# Nanobody substitutions against a DUF4219 domain-containing protein

The target was a DUF4219 domain-containing protein from Austropuccinia psidii MF-1.

Target sequence: MPEKPLLNNTSHIPILDGHNYTLWSIMMDVELSARGLREFCHSDTPLSSDPSKLIEWNQDNIEVVQLILSRLHQEIIISIVDRLTVKSAKALWAKITIKFAFQTVTNRGRTWVHW

Starting nanobody, numbered sequentially along the chain: QVQLQESGGGLVQAGGSLRLSCAASGTTSSKLLEGWYRQAPGKEREFVAAILFGRIIVYADSVKGRFTISRDNAKNTVYLQMNSLKPEDTAVYYCAVWPADSITGDLDDYWGQGTQVTVSS

A model of the two together, with the target as the first chain:
Amino acid sequence: MPEKPLLNNTSHIPILDGHNYTLWSIMMDVELSARGLREFCHSDTPLSSDPSKLIEWNQDNIEVVQLILSRLHQEIIISIVDRLTVKSAKALWAKITIKFAFQTVTNRGRTWVHW
Amino acid sequence: QVQLQESGGGLVQAGGSLRLSCAASGTTSSKLLEGWYRQAPGKEREFVAAILFGRIIVYADSVKGRFTISRDNAKNTVYLQMNSLKPEDTAVYYCAVWPADSITGDLDDYWGQGTQVTVSS
């Protein structure tokens, strides 16, 4: 009964537009965690001799790819999707991270304790 | 193996419309990408529009709002409706398919032979 509306129609995860990566990444990470799918962004294909386990893993991996792509602006999809990232949640997440996770880190690393 | 055949190209006046078709034969496997690219003389082939995973539709910025990609699963055919055509849309249009594979299989690109679209001013 629960369809997967969050994969196709979610409004709570903003569309990544190059200016909101921090918010996008936090909310995407929370959603994937709630679905038990977060590890597909960070883990290689598991080592297994059981073909049915590999097929199940890949179905979830592809679901994560689709969910991520559904919350990207079209211009970002065009620049990010290639033969590897279209089939690997890990590769897709890494490429997005490399491209957009720019934050200016200043020497304001001091804490309230330093004050 | 997949074979792709484009049709529907031709000569049209600026502001006119054409509908391209891409009929696929030889396979019914899932597809990661079904789409259209184009190549004008002396230029590199460029992306036009695609359907990813049968549901995520993407357009190049230069055609957004004027072109519409769609699919008829029963006919295994992808369409490109091109409206408000401009002389810069003149090119050979190719359909492309990236087939789905097992998790370890190689992906072959399949391309049609191309159909000429010429937009006169």

Every structure here was modeled, and every binding outcome is a prediction drawn from those models rather than a measurement.

## D109->S

The first mutant replaced D109 in the binder's CDR3, which lay against target R83 and formed a salt bridge with it. The substitution was predicted to destabilize the complex severely, so the starting design remained the incumbent, or best design so far. The mutant had no reliable pose from which to read contacts. Serine is short and uncharged, and losing the charge pairing was a plausible cause.

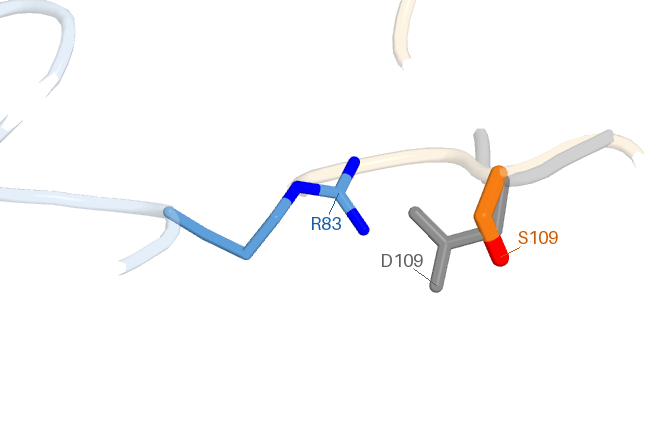
D109->S laid onto the earlier design's pose beside target R83, with the old side chain in gray, the new one in orange and the target in blue. Dashes in these pictures mark polar contacts in a single prediction; the text goes by what most predictions agree on, which may be fewer bonds.

## S102->L

Binder S102, also in CDR3, had no lasting contact with the target. Leucine here was predicted to stabilize the complex, and the mutant became the incumbent. L102 nestled against target I55, N58 and Q59, and its backbone hydrogen-bonded to N58. Binder V58 also gained contact with target Q74, while binder I103 left target L54. The larger, nonpolar side chain probably covered helical surface that serine could not reach.

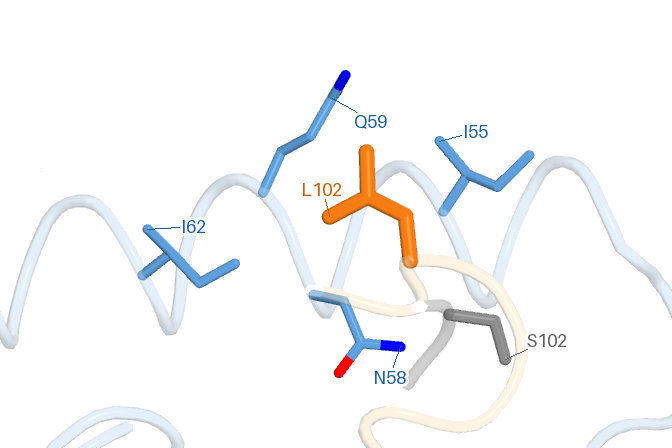
S102->L with target I55, N58, Q59 and I62.

## Y59->A

In CDR2, binder Y59 made a backbone hydrogen bond to target Q74. Alanine was predicted to destabilize the complex and was not kept. A59 only grazed target Q74 and I78, and binder L107 lost its backbone hydrogen bond to target R83. Alanine has the same backbone groups as tyrosine, so the effect was probably indirect, with a larger side chain helping to hold the strand in place.

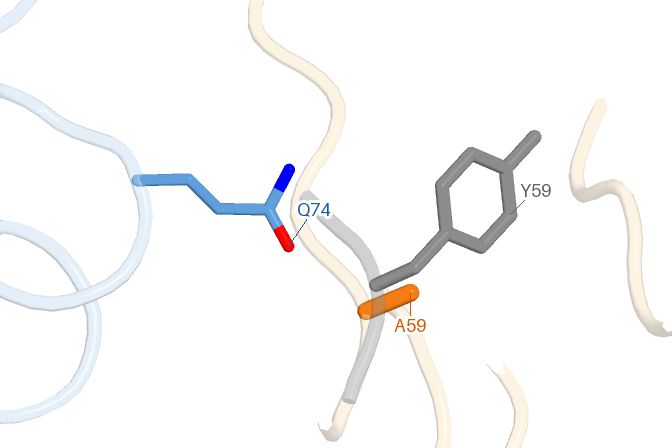
Y59->A with target Q74.

## F53->I + D108->L

Binder F53 in CDR2 rested among target I62, V65, Q66, L69 and V86, whereas D108 in CDR3 merely brushed target R83. Together, the substitutions were predicted to destabilize the complex greatly, and the incumbent stood.

I53 reached only target I62 and Q66, and L108 found no steady partner. Binder L52 and R55 gained contacts, but the backbone hydrogen bonds from binder G105 and L107 to target K87 and R83 disappeared. Isoleucine may have filled the largely hydrophobic patch less well than a flat ring, although this mutant could not separate the two substitutions.

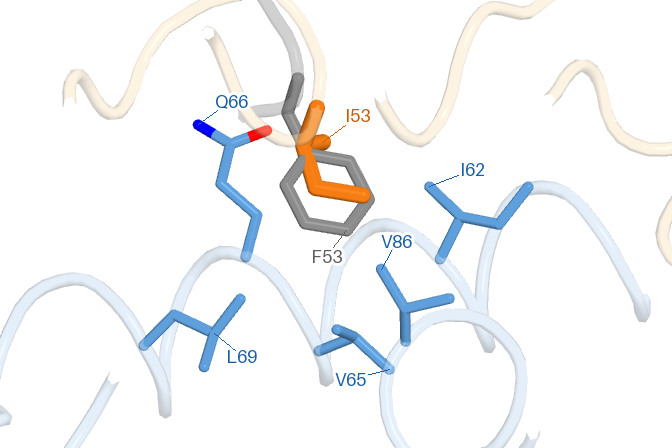
F53->I with target I62, V65, Q66, L69 and V86.

## S30->R

Binder S30 in CDR1 made no consistent contact with the target. With arginine in its place, the complex was predicted to be more stable, and this became the new incumbent. R30 lay along target I62 and hydrogen-bonded to Q66. Its length likely let it span the gap, offering a nonpolar stem to the isoleucine and a polar tip to the glutamine.

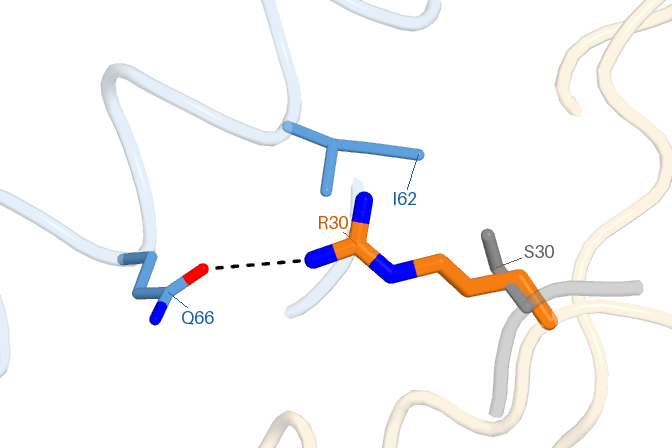
S30->R with target I62 and Q66.

## R55->T + I103->V

In the incumbent, binder R55 in CDR2 had only a glancing contact with target Q66, and I103 in CDR3 leaned on target I55. The pair of substitutions was predicted to stabilize the complex, and both were carried forward. T55 hydrogen-bonded to target Q66, while V103 touched target P51 as well as I55. A short hydroxyl side chain may have met Q66 more readily than a flexible arginine, but neither substitution was tested alone, so the gain belonged to the pair.

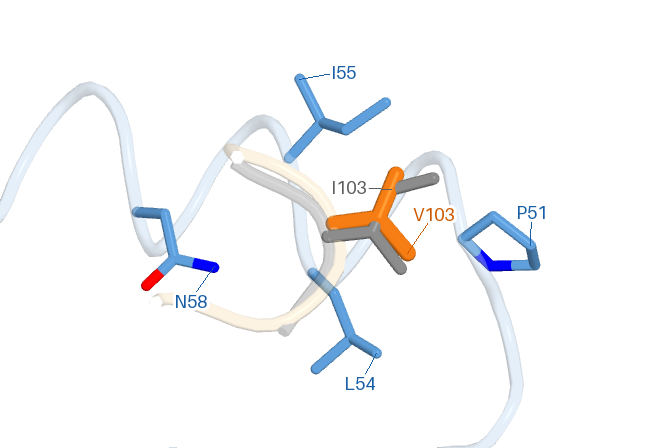
I103->V with target P51, L54, I55 and N58.

## D109->E

Binder D109 still sat against target R83 in a salt bridge. Lengthening it to glutamate was predicted to leave stability about the same, and aspartate stayed. E109 preserved both the contact and the salt bridge. Nearby, binder L107 gained contact with target V86 and lost its backbone hydrogen bond to R83. The negative charge seemed to matter more than the exact length of the side chain.

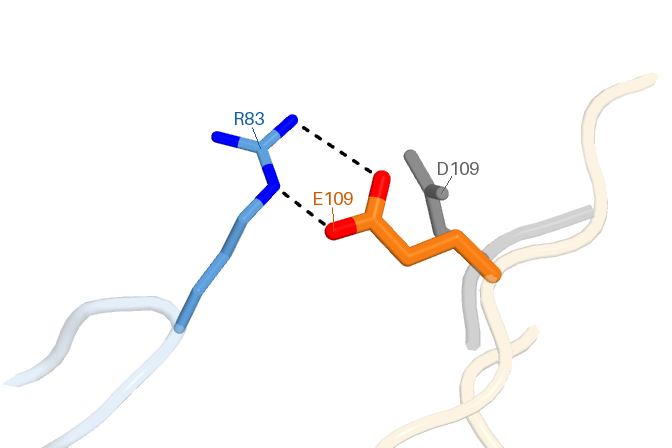
D109->E with target R83.

## R30->S + L102->S

This mutant restored two starting serines, replacing binder R30, which hydrogen-bonded to target Q66, and L102, which engaged target I55, N58 and Q59. A large destabilization was predicted, and the incumbent was retained. Neither serine held a steady contact. Binder T55 and L107 also lost their hydrogen bonds, and binder I56 left target S70. This agreed with the earlier gains at each position and suggested that the longer side chains helped seat the rest of the interface.

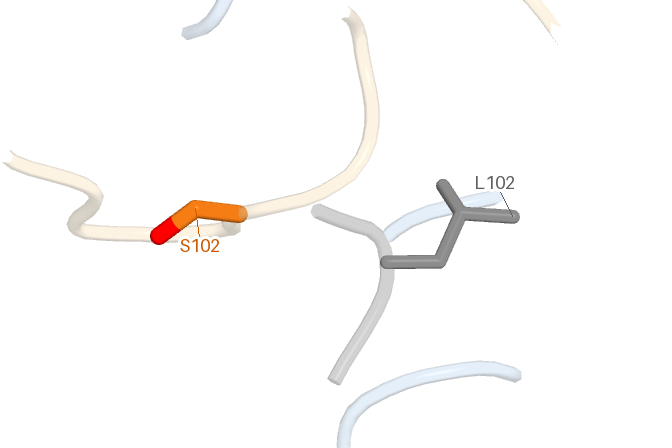
L102->S with the old binder laid onto the new pose, where no target residue is close enough to be drawn.

## D109->Y

Here tyrosine replaced binder D109, the salt-bridge partner of target R83. It was predicted to destabilize the complex sharply and was discarded. No dependable pose emerged. Aromatic rings can stack against arginine, but the series at this position pointed to a preference for an acid: glutamate was tolerated, while neutral residues, small or large, were not.

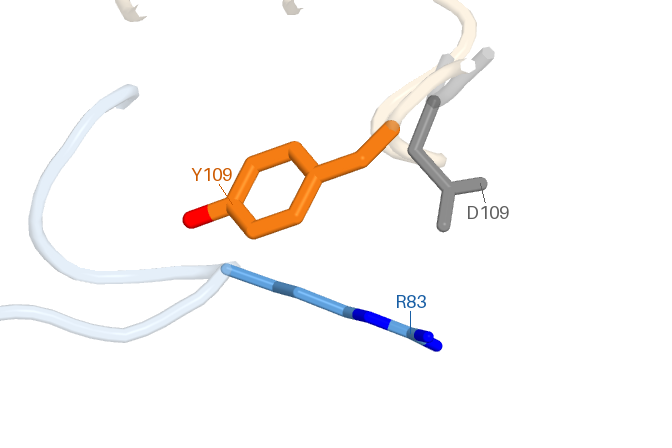
D109->Y with target R83.

## L107->E

Binder L107 in CDR3 pressed against target R83 and hydrogen-bonded to it through the backbone. The complex was predicted to be far less stable with glutamate, so leucine remained. E107 scarcely met R83, and contacts faded elsewhere, between binder T55, I56 and L102 and target Q66, S70 and I55, respectively. An acid near an arginine thus did not guarantee a salt bridge. Leucine may have supported the loop's shape, and a second acid close to binder D108 and D109 may have added repulsion.

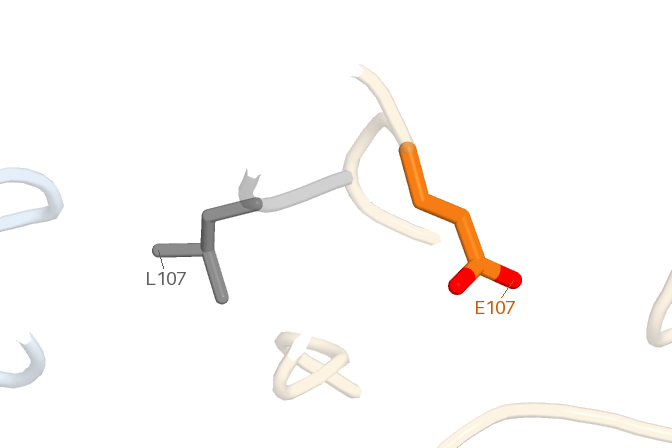
L107->E with the old binder laid onto the new pose, where no target residue is close enough to be drawn.

## F53->S

This time binder F53 was changed alone, from its seat among target I62, V65, Q66, L69 and V86. Serine was predicted to destabilize the complex strongly, leaving the incumbent in place. S53 retained contact only with Q66. The cost most likely came from uncovering the hydrophobic residues, which a small polar side chain could not shield.

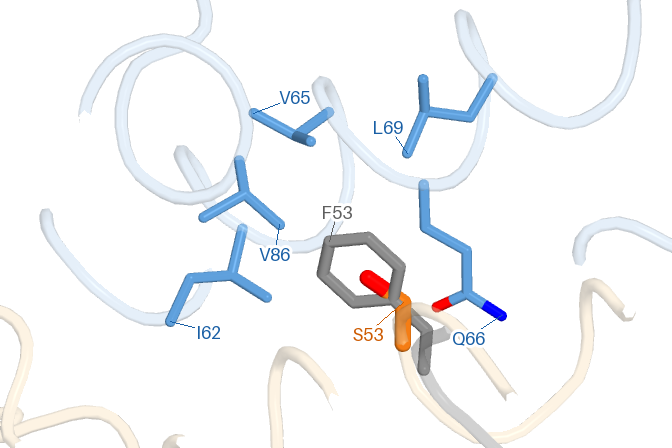
F53->S with target I62, V65, Q66, L69 and V86.

## R30->N + V58->L

Binder R30 hydrogen-bonded to target Q66, and V58 in CDR2 sat against target Q74 and I77. This combination was predicted to destabilize the complex, and neither substitution was adopted. L58 extended its contacts to target I78, but N30 made no stable contact, and binder T55 and I56 lost their hold on target Q66 and S70. Asparagine, like serine, was probably too short at position 30, though leucine's own effect remained unknown.

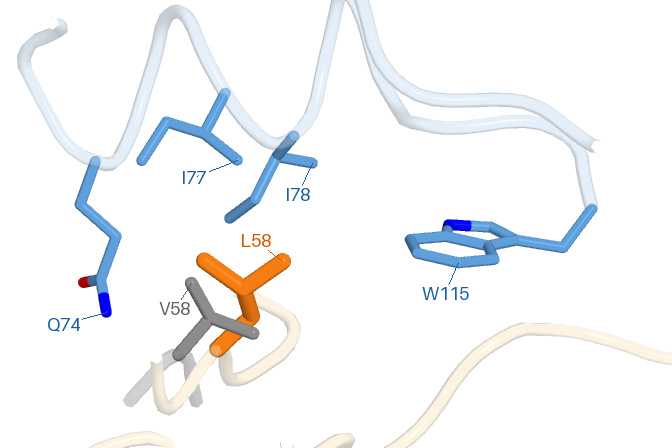
V58->L with target Q74, I77, I78 and W115.

## A100->Y

Binder A100 in CDR3 only skimmed target I62. Tyrosine was predicted to stabilize the complex, and the mutant took over as the incumbent. Y100 fitted against target N58, I62 and K87 and hydrogen-bonded to N58, while binder D108 gained a backbone hydrogen bond to target R83. Tyrosine plausibly suited this mixed surface because its ring could cover the isoleucine and the lysine's stem while the residue also met a polar partner.

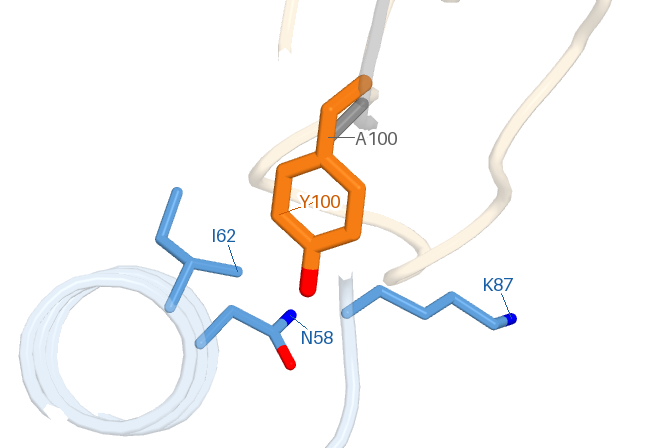
A100->Y with target N58, I62 and K87.

## Y100->E

Next, glutamate replaced binder Y100, which touched target N58, I62 and K87 and hydrogen-bonded to N58. The prediction was a much less stable complex, and tyrosine was kept. E100 still hydrogen-bonded to N58 but lost the packing and formed no salt bridge with K87. Binder R30 and T55 lost their bonds to target Q66, and binder L32 left target K87. The ring therefore appeared to supply something that a hydrogen bond alone could not.

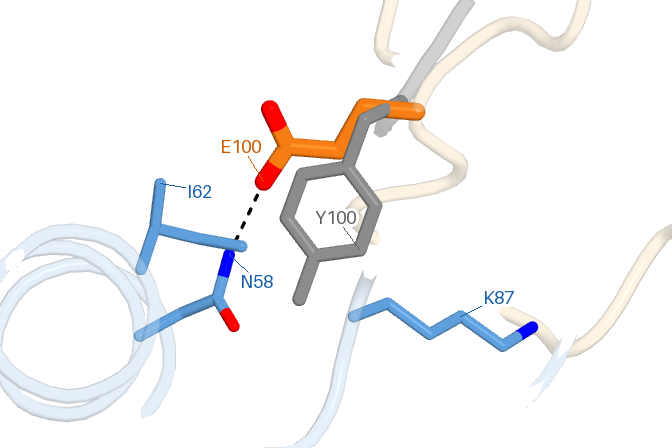
Y100->E with target N58, I62 and K87.

## L52->N

Binder L52 in CDR2 made only faint contact with target L69, I77 and V81. Asparagine was predicted to destabilize the complex markedly and was not carried forward.

N52 lightly touched target W112 instead. Binder L33 met target V86 and W115, and binder Y37 hydrogen-bonded to the backbone of W112. Meanwhile binder F47 left target I78, and binder W98 left target D82 and R83. This rearrangement suggested a shifted pose, perhaps because a polar amide sat poorly in nonpolar surroundings. Sparse contacts had not made the leucine dispensable.

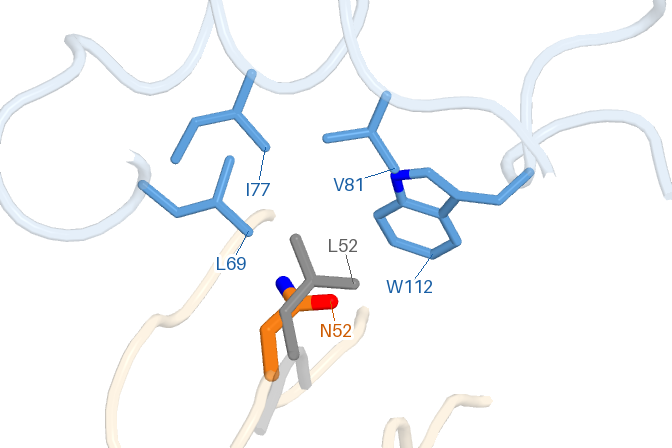
L52->N with target L69, I77, V81 and W112.

## W98->D + G105->W

In CDR3, binder W98 lay across target D82, R83 and V86, and G105 made a backbone hydrogen bond to target K87. The double mutant was predicted to destabilize the complex heavily, so the incumbent was unchanged.

D98 formed a salt bridge with target K87, and W105 contacted target N58, I62 and K87. However, binder Y100 lost its packing against N58, and binder R30 and T55 lost their bonds to target Q66. W105 may have competed for the surface used by Y100, or removing the ring at 98 may have loosened the loop. The two effects could not be told apart.

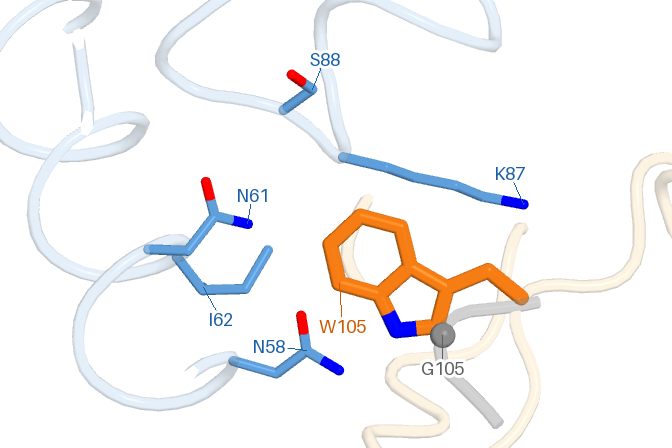
G105->W with target N58, N61, I62, K87 and S88.

## F53->Y

This substitution added a hydroxyl to binder F53, the ring lodged among target I62, V65, Q66, L69 and V86. Little change in stability was predicted, and phenylalanine stayed. Y53 kept the contacts on the helix and hydrogen-bonded to the backbone of V86. Binder L32 lost contact with target I62, and the salt bridge from binder D109 to target R83 dropped out, so gains and losses may have balanced. An aromatic ring seemed to be the main requirement here.

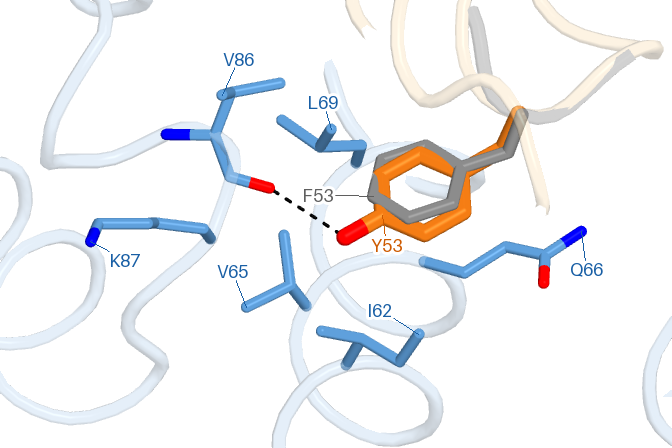
F53->Y with target I62, V65, Q66, L69, V86 and K87.

## Y59->Q

Binder Y59 hydrogen-bonded to target Q74 through its backbone. Glutamine was predicted to leave the complex about as stable as before, and the incumbent kept its tyrosine. Binder Q59 preserved the bond. Taken with the alanine mutant, this suggested that the position needed a side chain of some length, though not necessarily a ring.

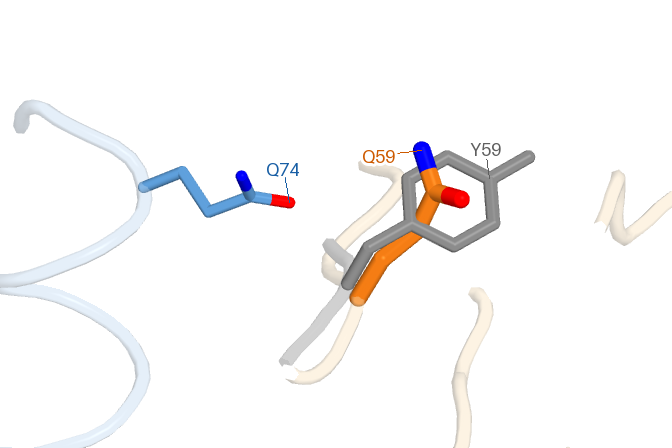
Y59->Q with target Q74.

## The resulting design

The best design overall carried S30->R + R55->T + A100->Y + S102->L + I103->V. It was predicted to form a far more stable complex than the starting nanobody, with a confidently modeled interface.

Final sequence: QVQLQESGGGLVQAGGSLRLSCAASGTTSRKLLEGWYRQAPGKEREFVAAILFGTIIVYADSVKGRFTISRDNAKNTVYLQMNSLKPEDTAVYYCAVWPYDLVTGDLDDYWGQGTQVTVSS

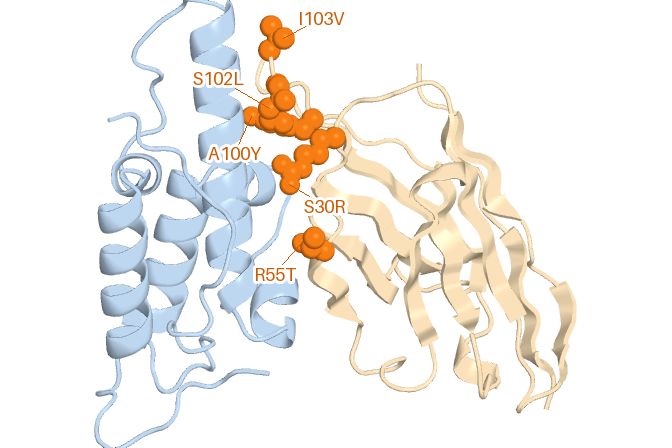
The whole final complex, with the target in pale blue, the binder in pale orange and the side chains that differ from the start as orange spheres.

## What this target wants from a binder

The predictions favored an aromatic ring, F or Y, at binder position 53 to cover target I62, V65, Q66 and L69 and reach V86. Around it, they favored side chains long enough to span gaps. Binder R30 reached target Q66 and, in the final model, formed a salt bridge with E63. Binder Y100 covered target N58, I62 and K87, and binder L102 covered target I55, N58 and Q59. Binder T55 and V103 were favored as a pair.

Near target R83, the predictions favored an acid at binder position 109 and leucine over glutamate at 107. Binder W98 also covered this region, although it was never changed alone. Toward target Q74, I77 and I78, they supported keeping binder L52 nonpolar and having Y or Q at 59, where the backbone made the hydrogen bond.

The changes to avoid, by these predictions, were shrinking the ring at binder position 53, returning to short polar residues at 30 and 102, removing the charge at 109, trimming 59 to alanine, and placing an acid at 100 or 107 merely because a basic target residue lay nearby.